Engineer: What surface does this antibody Fv cover on its target, the bacterial PTS system cellobiose-specific IIB component?

Target: MKILLACAGGMSTGMLVTKMKEVAKSQNLVAEIEAYGISELEEHVAGADVILLGPQMGFQKAEVAQKYPAIPIEVIDMFDYGMMNGEKVLQLALSKIQK

Starting design: VH: QVQLVQSGAEVKKPGASVKVSCKASGYTVTSYYMHWVRQAPGQGLEWVGWIDFKDGYTFYAQKFRGRVTMTRDTSISTAYMELSRLRSDDTAVYYCARSLSEDSPLIFAYWGRGTLVTVSS VL: QAVLTQPPSVSGAPGQRVTISCTGSSSDMPEDGFVHWYQQLPGTAPKLLIYGNNKRASGVPDRFSGSKSGTSASLAITGLQAEDEADYYCQSHDDSGVDQVFGGGTQLTVL

Analyst: A patch of helices and loops, with hydrophobic F59, M78 and F79 among polar Q56, K61, E63 and D77. Every structure and outcome here is computed by a prediction model, not measured. Binder residues carry H: or L: for heavy or light chain, target residues have no prefix, and numbering is sequential along each chain. Each step is compared with the template, the best design so far.

Engineer: H:Y33 hydrogen-bonds to D77 and the backbone of M78, and rests against M78. What does H:Y33I do?

Analyst: It ranks about the same, so the template stays. Isoleucine makes no steady contact, and the backbone bond between H:D103 and F59 goes too. These hydrogen bonds appear dispensable.

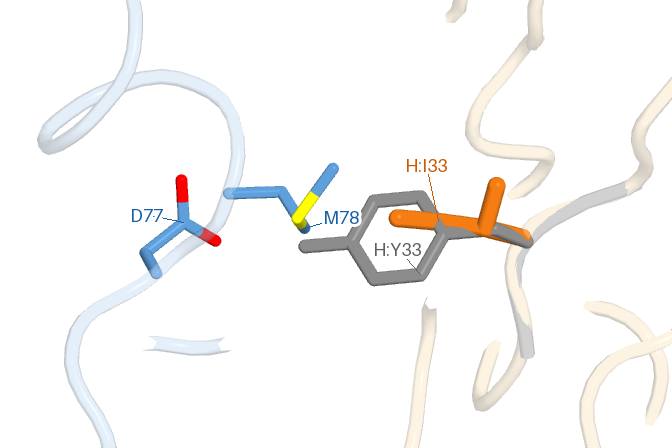
H:Y33I near D77 and M78, with the old side chain gray, the new one orange and target residues blue. Only one of the repeated predictions is pictured each time, with dashes for its possible hydrogen bonds; the text counts only contacts that most of the models share.

Engineer: And H:S104T + L:G52R? The serine lies against F59, which the glycine grazes.

Analyst: Predicted affinity decreases sharply, and no reliable pose emerges. Both changes add bulk beside F59, so crowding is plausible, though either could be responsible.

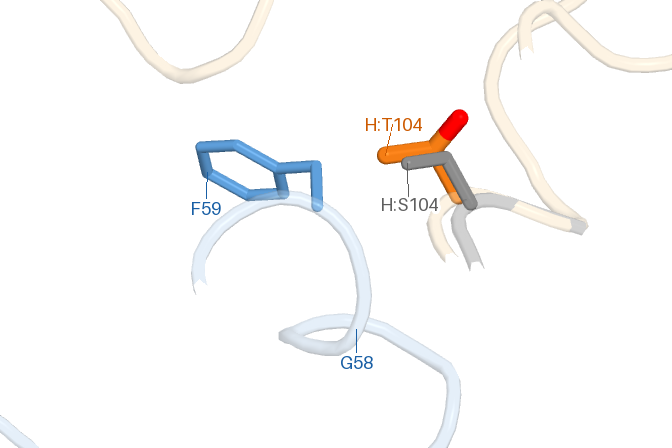
H:S104T laid onto the template's pose, beside G58 and F59.

Engineer: H:L106 contacts P55, Q56 and M78, while L:D32 touches A8 near the like-charged E40. What about H:L106A + L:D32E?

Analyst: The ranking holds level, and neither is kept. Alanine only brushes M78, while glutamate reaches A8 and G37 and hydrogen-bonds to S39. H:D103 loses its backbone bond. Gains may offset losses.

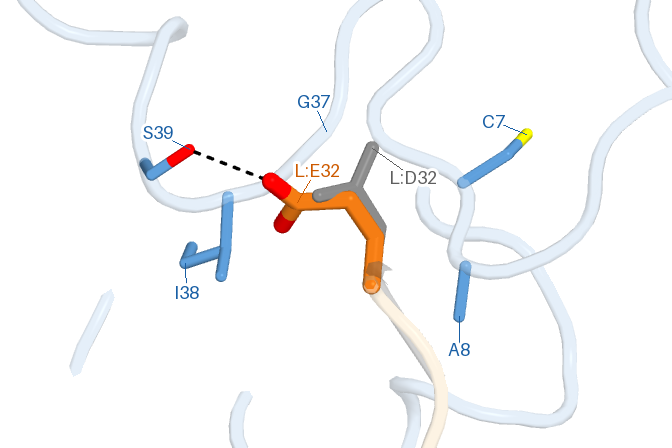
L:D32E with A8, G37 and S39.

Engineer: How does L:Y51V + L:G52V fare? The framework tyrosine leans on F59, and the glycine just reaches it.

Analyst: It ranks worse. Both valines and H:L100 meet F59, but L:F34 loses that contact and H:D103 its backbone bond. The rearranged pocket may suit the ring less well.

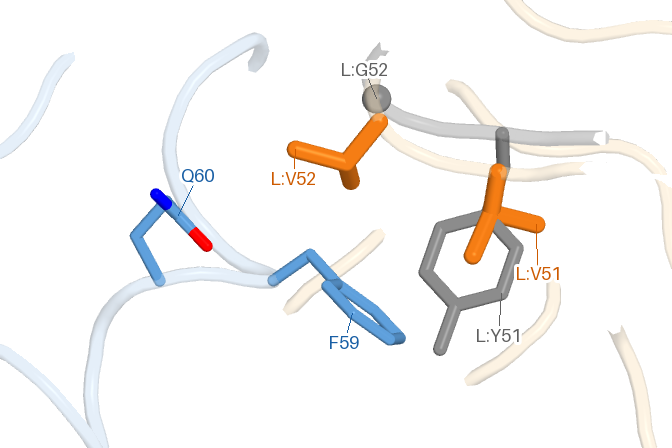
L:Y51V + L:G52V beside F59 and Q60.

Engineer: L:F34, in the first light-chain loop, sits against M57, F59 and Q60. What happens with L:F34L?

Analyst: The modelled interface deteriorates greatly, leaving the binder's placement uncertain. Leucine is still hydrophobic, so the broad, flat ring probably matters.

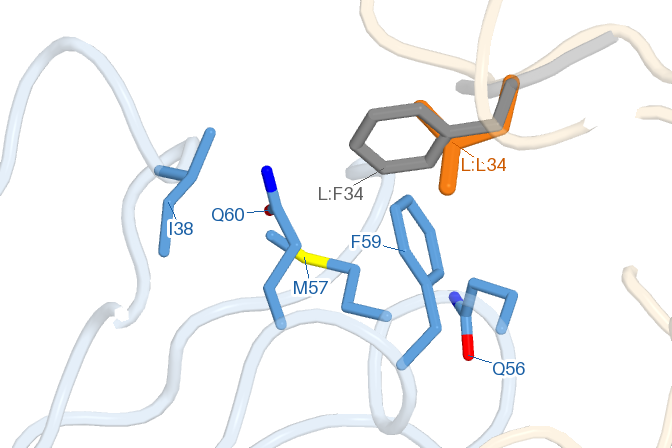
L:F34L laid onto the template's pose, near M57, F59 and Q60.

Engineer: Take H:L106N + L:D32E, replacing the leucine on P55, Q56 and M78 and the aspartate on A8.

Analyst: That ranks far worse, without a dependable pose. It differs from the tolerated alanine pair only at H:106, which implicates asparagine. Burying a polar amide against proline and methionine is probably costly.

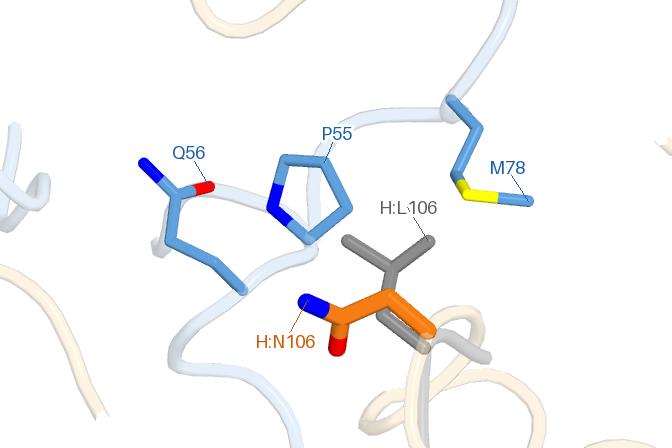
H:L106N laid onto the template's pose, with P55, Q56 and M78.

Engineer: What if H:Y33W replaces the tyrosine bonded to D77 and M78?

Analyst: Predicted affinity decreases steeply, and the binder cannot be placed with confidence. Since tyrosine and isoleucine both fit, the double ring may be too large.

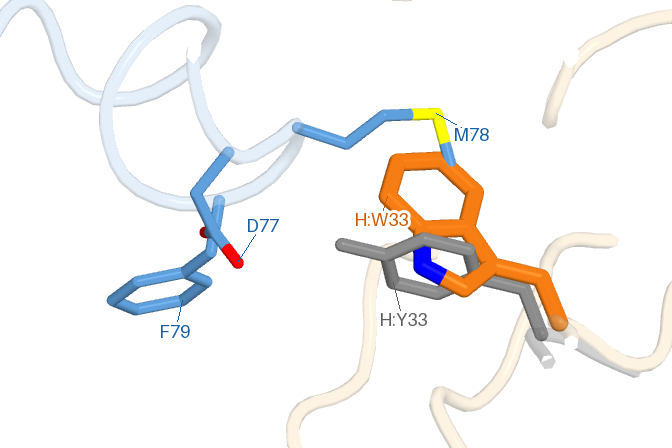
H:Y33W laid onto the template's pose, near D77, M78 and F79.

Engineer: H:D103 touches V75 and bonds to the backbone of F59, while L:F34 covers M57, F59 and Q60. What of H:D103E + L:F34D?

Analyst: It ranks far worse, with no trustworthy pose. Putting a charge where even leucine fares badly could explain this, but the longer acid at H:103 may contribute.

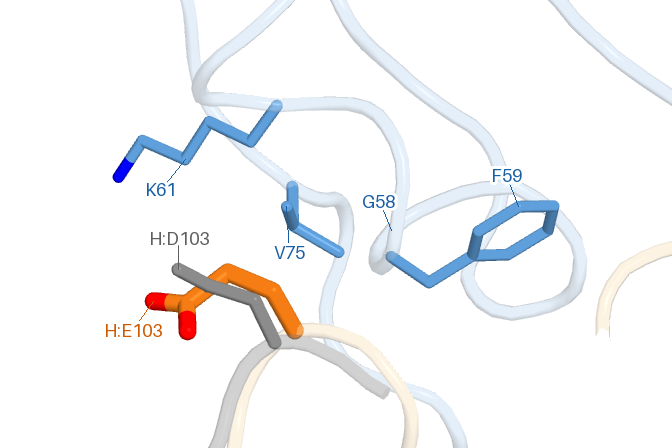
H:D103E laid onto the template's pose, with F59, K61 and V75.

Engineer: And H:Y33I + L:H93T? The tyrosine bonds to D77 and M78, and the histidine lies against Q56.

Analyst: The modelled interface improves, and this becomes the template. Isoleucine skims M78, threonine keeps Q56, and L:P30 gains G9, although H:D103 loses its backbone bond. H:Y33I alone is neutral, which points to L:H93T, at least in this pairing. A smaller polar residue may fit better beside Q56.

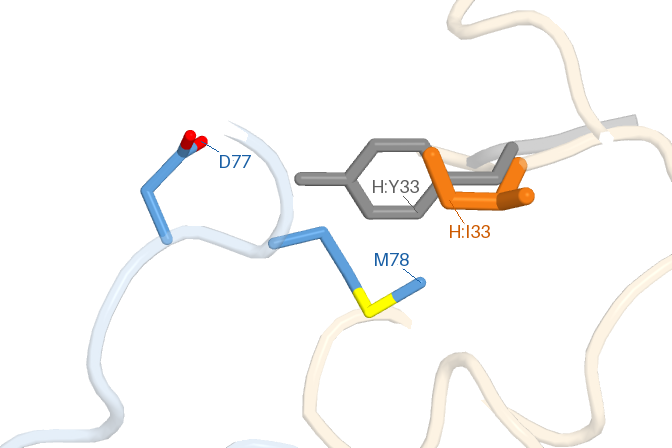
H:Y33I beside D77 and M78.

Engineer: In this template, L:S96 has a backbone hydrogen bond to S12. What does L:S96R give?

Analyst: Predicted affinity decreases. The bond survives, but L:P30 leaves G9. Arginine adds no contact and may disturb the neighbouring loop.

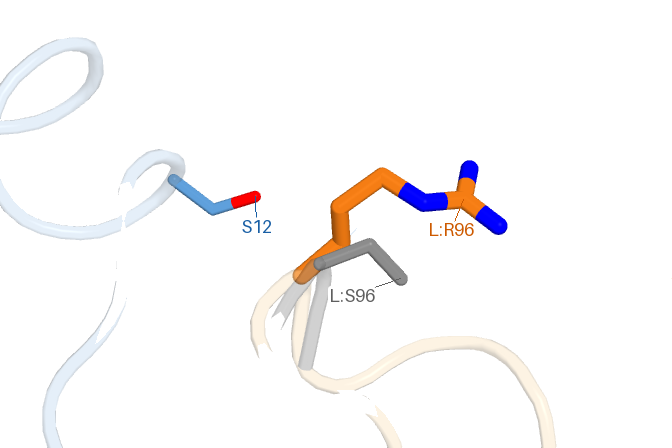
L:S96R beside S12.

Engineer: H:D103 now forms a salt bridge with K61 and touches V75. How about H:D103I?

Analyst: The modelled interface deteriorates markedly. Isoleucine contacts G58, K61 and V75, but the bridge is gone, and L:P30 and L:D32 both let go of G9. Extra packing apparently cannot replace the charge pair.

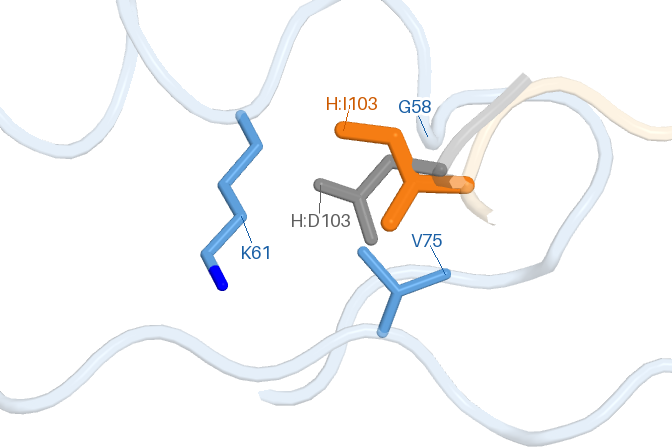
H:D103I with G58, K61 and V75.

Engineer: Consider H:T58A + L:D28N. The threonine grazes F79, and the aspartate has no steady target contact.

Analyst: The pair ranks worse. Contacts at both positions are unchanged, though H:F59 loses G82. That does little to explain the result.

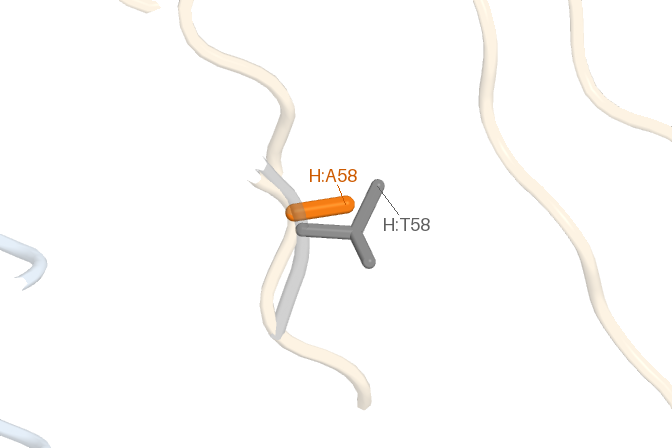
H:T58A, with no target residue close enough to draw.

Engineer: What follows from L:G52K + L:S96T, at the glycine brushing F59 and the serine bonded to S12?

Analyst: Predicted affinity decreases greatly, and the pose is unresolved. Every variant enlarging L:G52 loses ground, suggesting little room by F59, but each includes a second change.

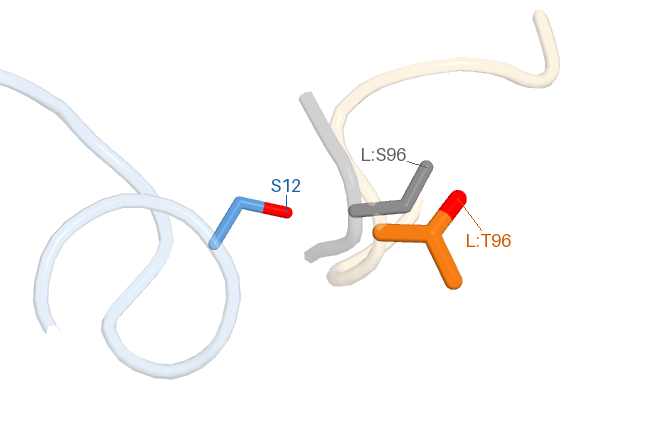
L:S96T laid onto the template's pose, beside S12.

Engineer: L:D32 touches A8 and hydrogen-bonds to the backbone of G9. What about L:D32Y?

Analyst: It ranks far worse. The pose shifts, with tyrosine against P55, Q56, M78 and Y81, while H:W50 loses F79 and L:P30 loses G9. The ring seems to find another site at the expense of the overall fit.

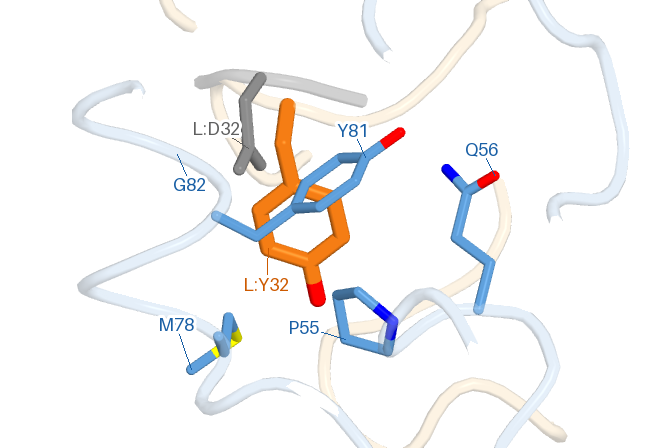
L:D32Y near P55, Q56, M78 and Y81, with the template laid onto the new pose.

Engineer: And L:Y51L + L:G97N? The tyrosine rests on F59, and the glycine lightly touches S12, Q56 and Y81.

Analyst: The modelled interface deteriorates substantially. Leucine hardly reaches F59, asparagine only grazes S12, and L:K55 slips off F59, although H:D103 regains its backbone bond and L:V98 meets Y81. Thinner packing around F59 or lost glycine flexibility could be responsible.

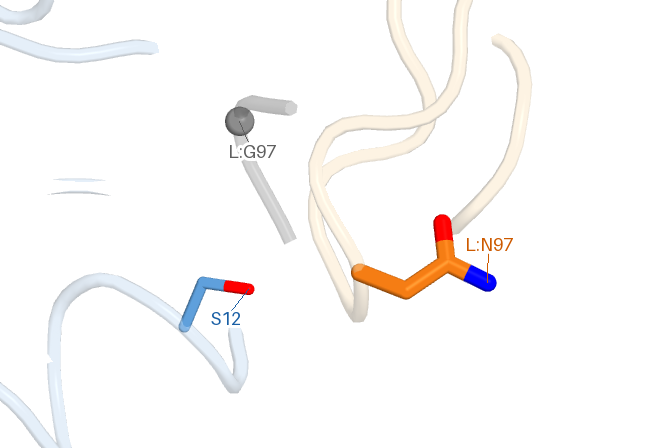
L:G97N beside S12, with the template laid onto the new pose.

Engineer: H:Y57, in the second heavy-chain loop, lies against F79. What does H:Y57K do?

Analyst: Predicted affinity increases, and the change joins the template. Lysine still contacts F79, presumably through its hydrocarbon stem. The contacts do not explain the gain.

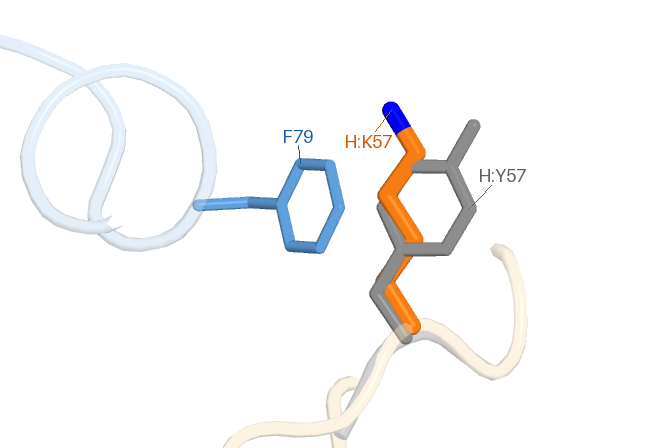
H:Y57K beside F79.

Engineer: H:W50 covers M78 and F79, while H:E102 has no steady contact. How does H:W50M + H:E102R fare?

Analyst: It ranks better, and both are kept. Methionine holds M78 and F79, while arginine finds no steady partner. H:I33, H:D52 and H:F59 now reach F79, though H:L106 loses P55 and L:D95 its bond to S12. Flexible methionine may let its neighbours close in, but the charge reversal could also matter.

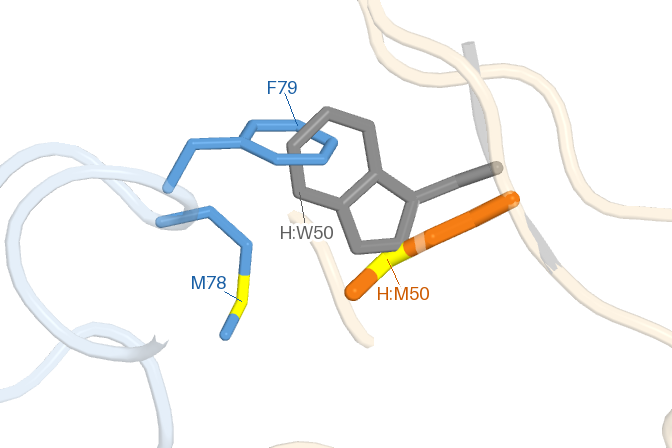
H:W50M with M78 and F79.

Engineer: Which design is best overall?

Analyst: The one carrying H:Y33I + H:W50M + H:Y57K + H:E102R + L:H93T. It ranks far better than the start, with a confidently predicted interface.

Its sequence: VH: QVQLVQSGAEVKKPGASVKVSCKASGYTVTSYIMHWVRQAPGQGLEWVGMIDFKDGKTFYAQKFRGRVTMTRDTSISTAYMELSRLRSDDTAVYYCARSLSRDSPLIFAYWGRGTLVTVSS VL: QAVLTQPPSVSGAPGQRVTISCTGSSSDMPEDGFVHWYQQLPGTAPKLLIYGNNKRASGVPDRFSGSKSGTSASLAITGLQAEDEADYYCQSTDDSGVDQVFGGGTQLTVL

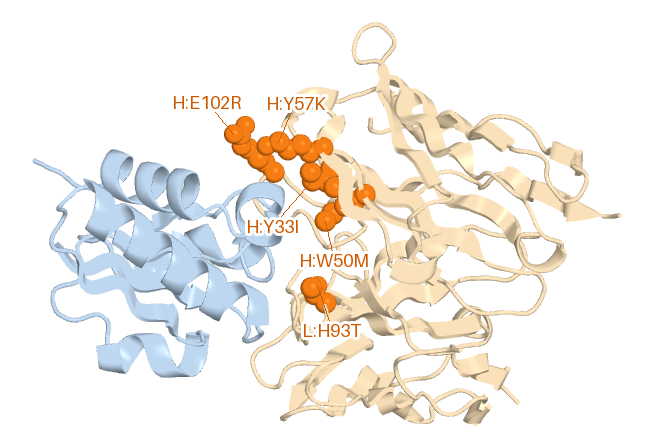
The whole final complex, target pale blue and binder pale orange, with side chains that differ from the start as orange spheres.

Engineer: What does this target want from a binder?

Analyst: The predictions favor close packing around two hydrophobic patches. F59 is enclosed by L:F34, L:Y51, L:K55, H:S104 and H:I107. The clearest need is the aromatic ring at L:34; paired changes also suggest keeping tyrosine at L:51 and glycine at L:52.

M78 and F79 suit the nonpolar surfaces of H:I33, H:M50, H:F59, H:P105, H:L106 and L:V98, with H:K57 alongside. Around these patches, the favored design pairs H:D103 with K61 and L:K55 with E63, and sets the small L:T93, L:S96 and L:G97 by Q56 and S12.

The predictions argue against tryptophan at H:33, asparagine at H:106, isoleucine at H:103, tyrosine at L:32 and arginine at L:96. Fit and matching chemistry appear to matter more than simply touching more of the target.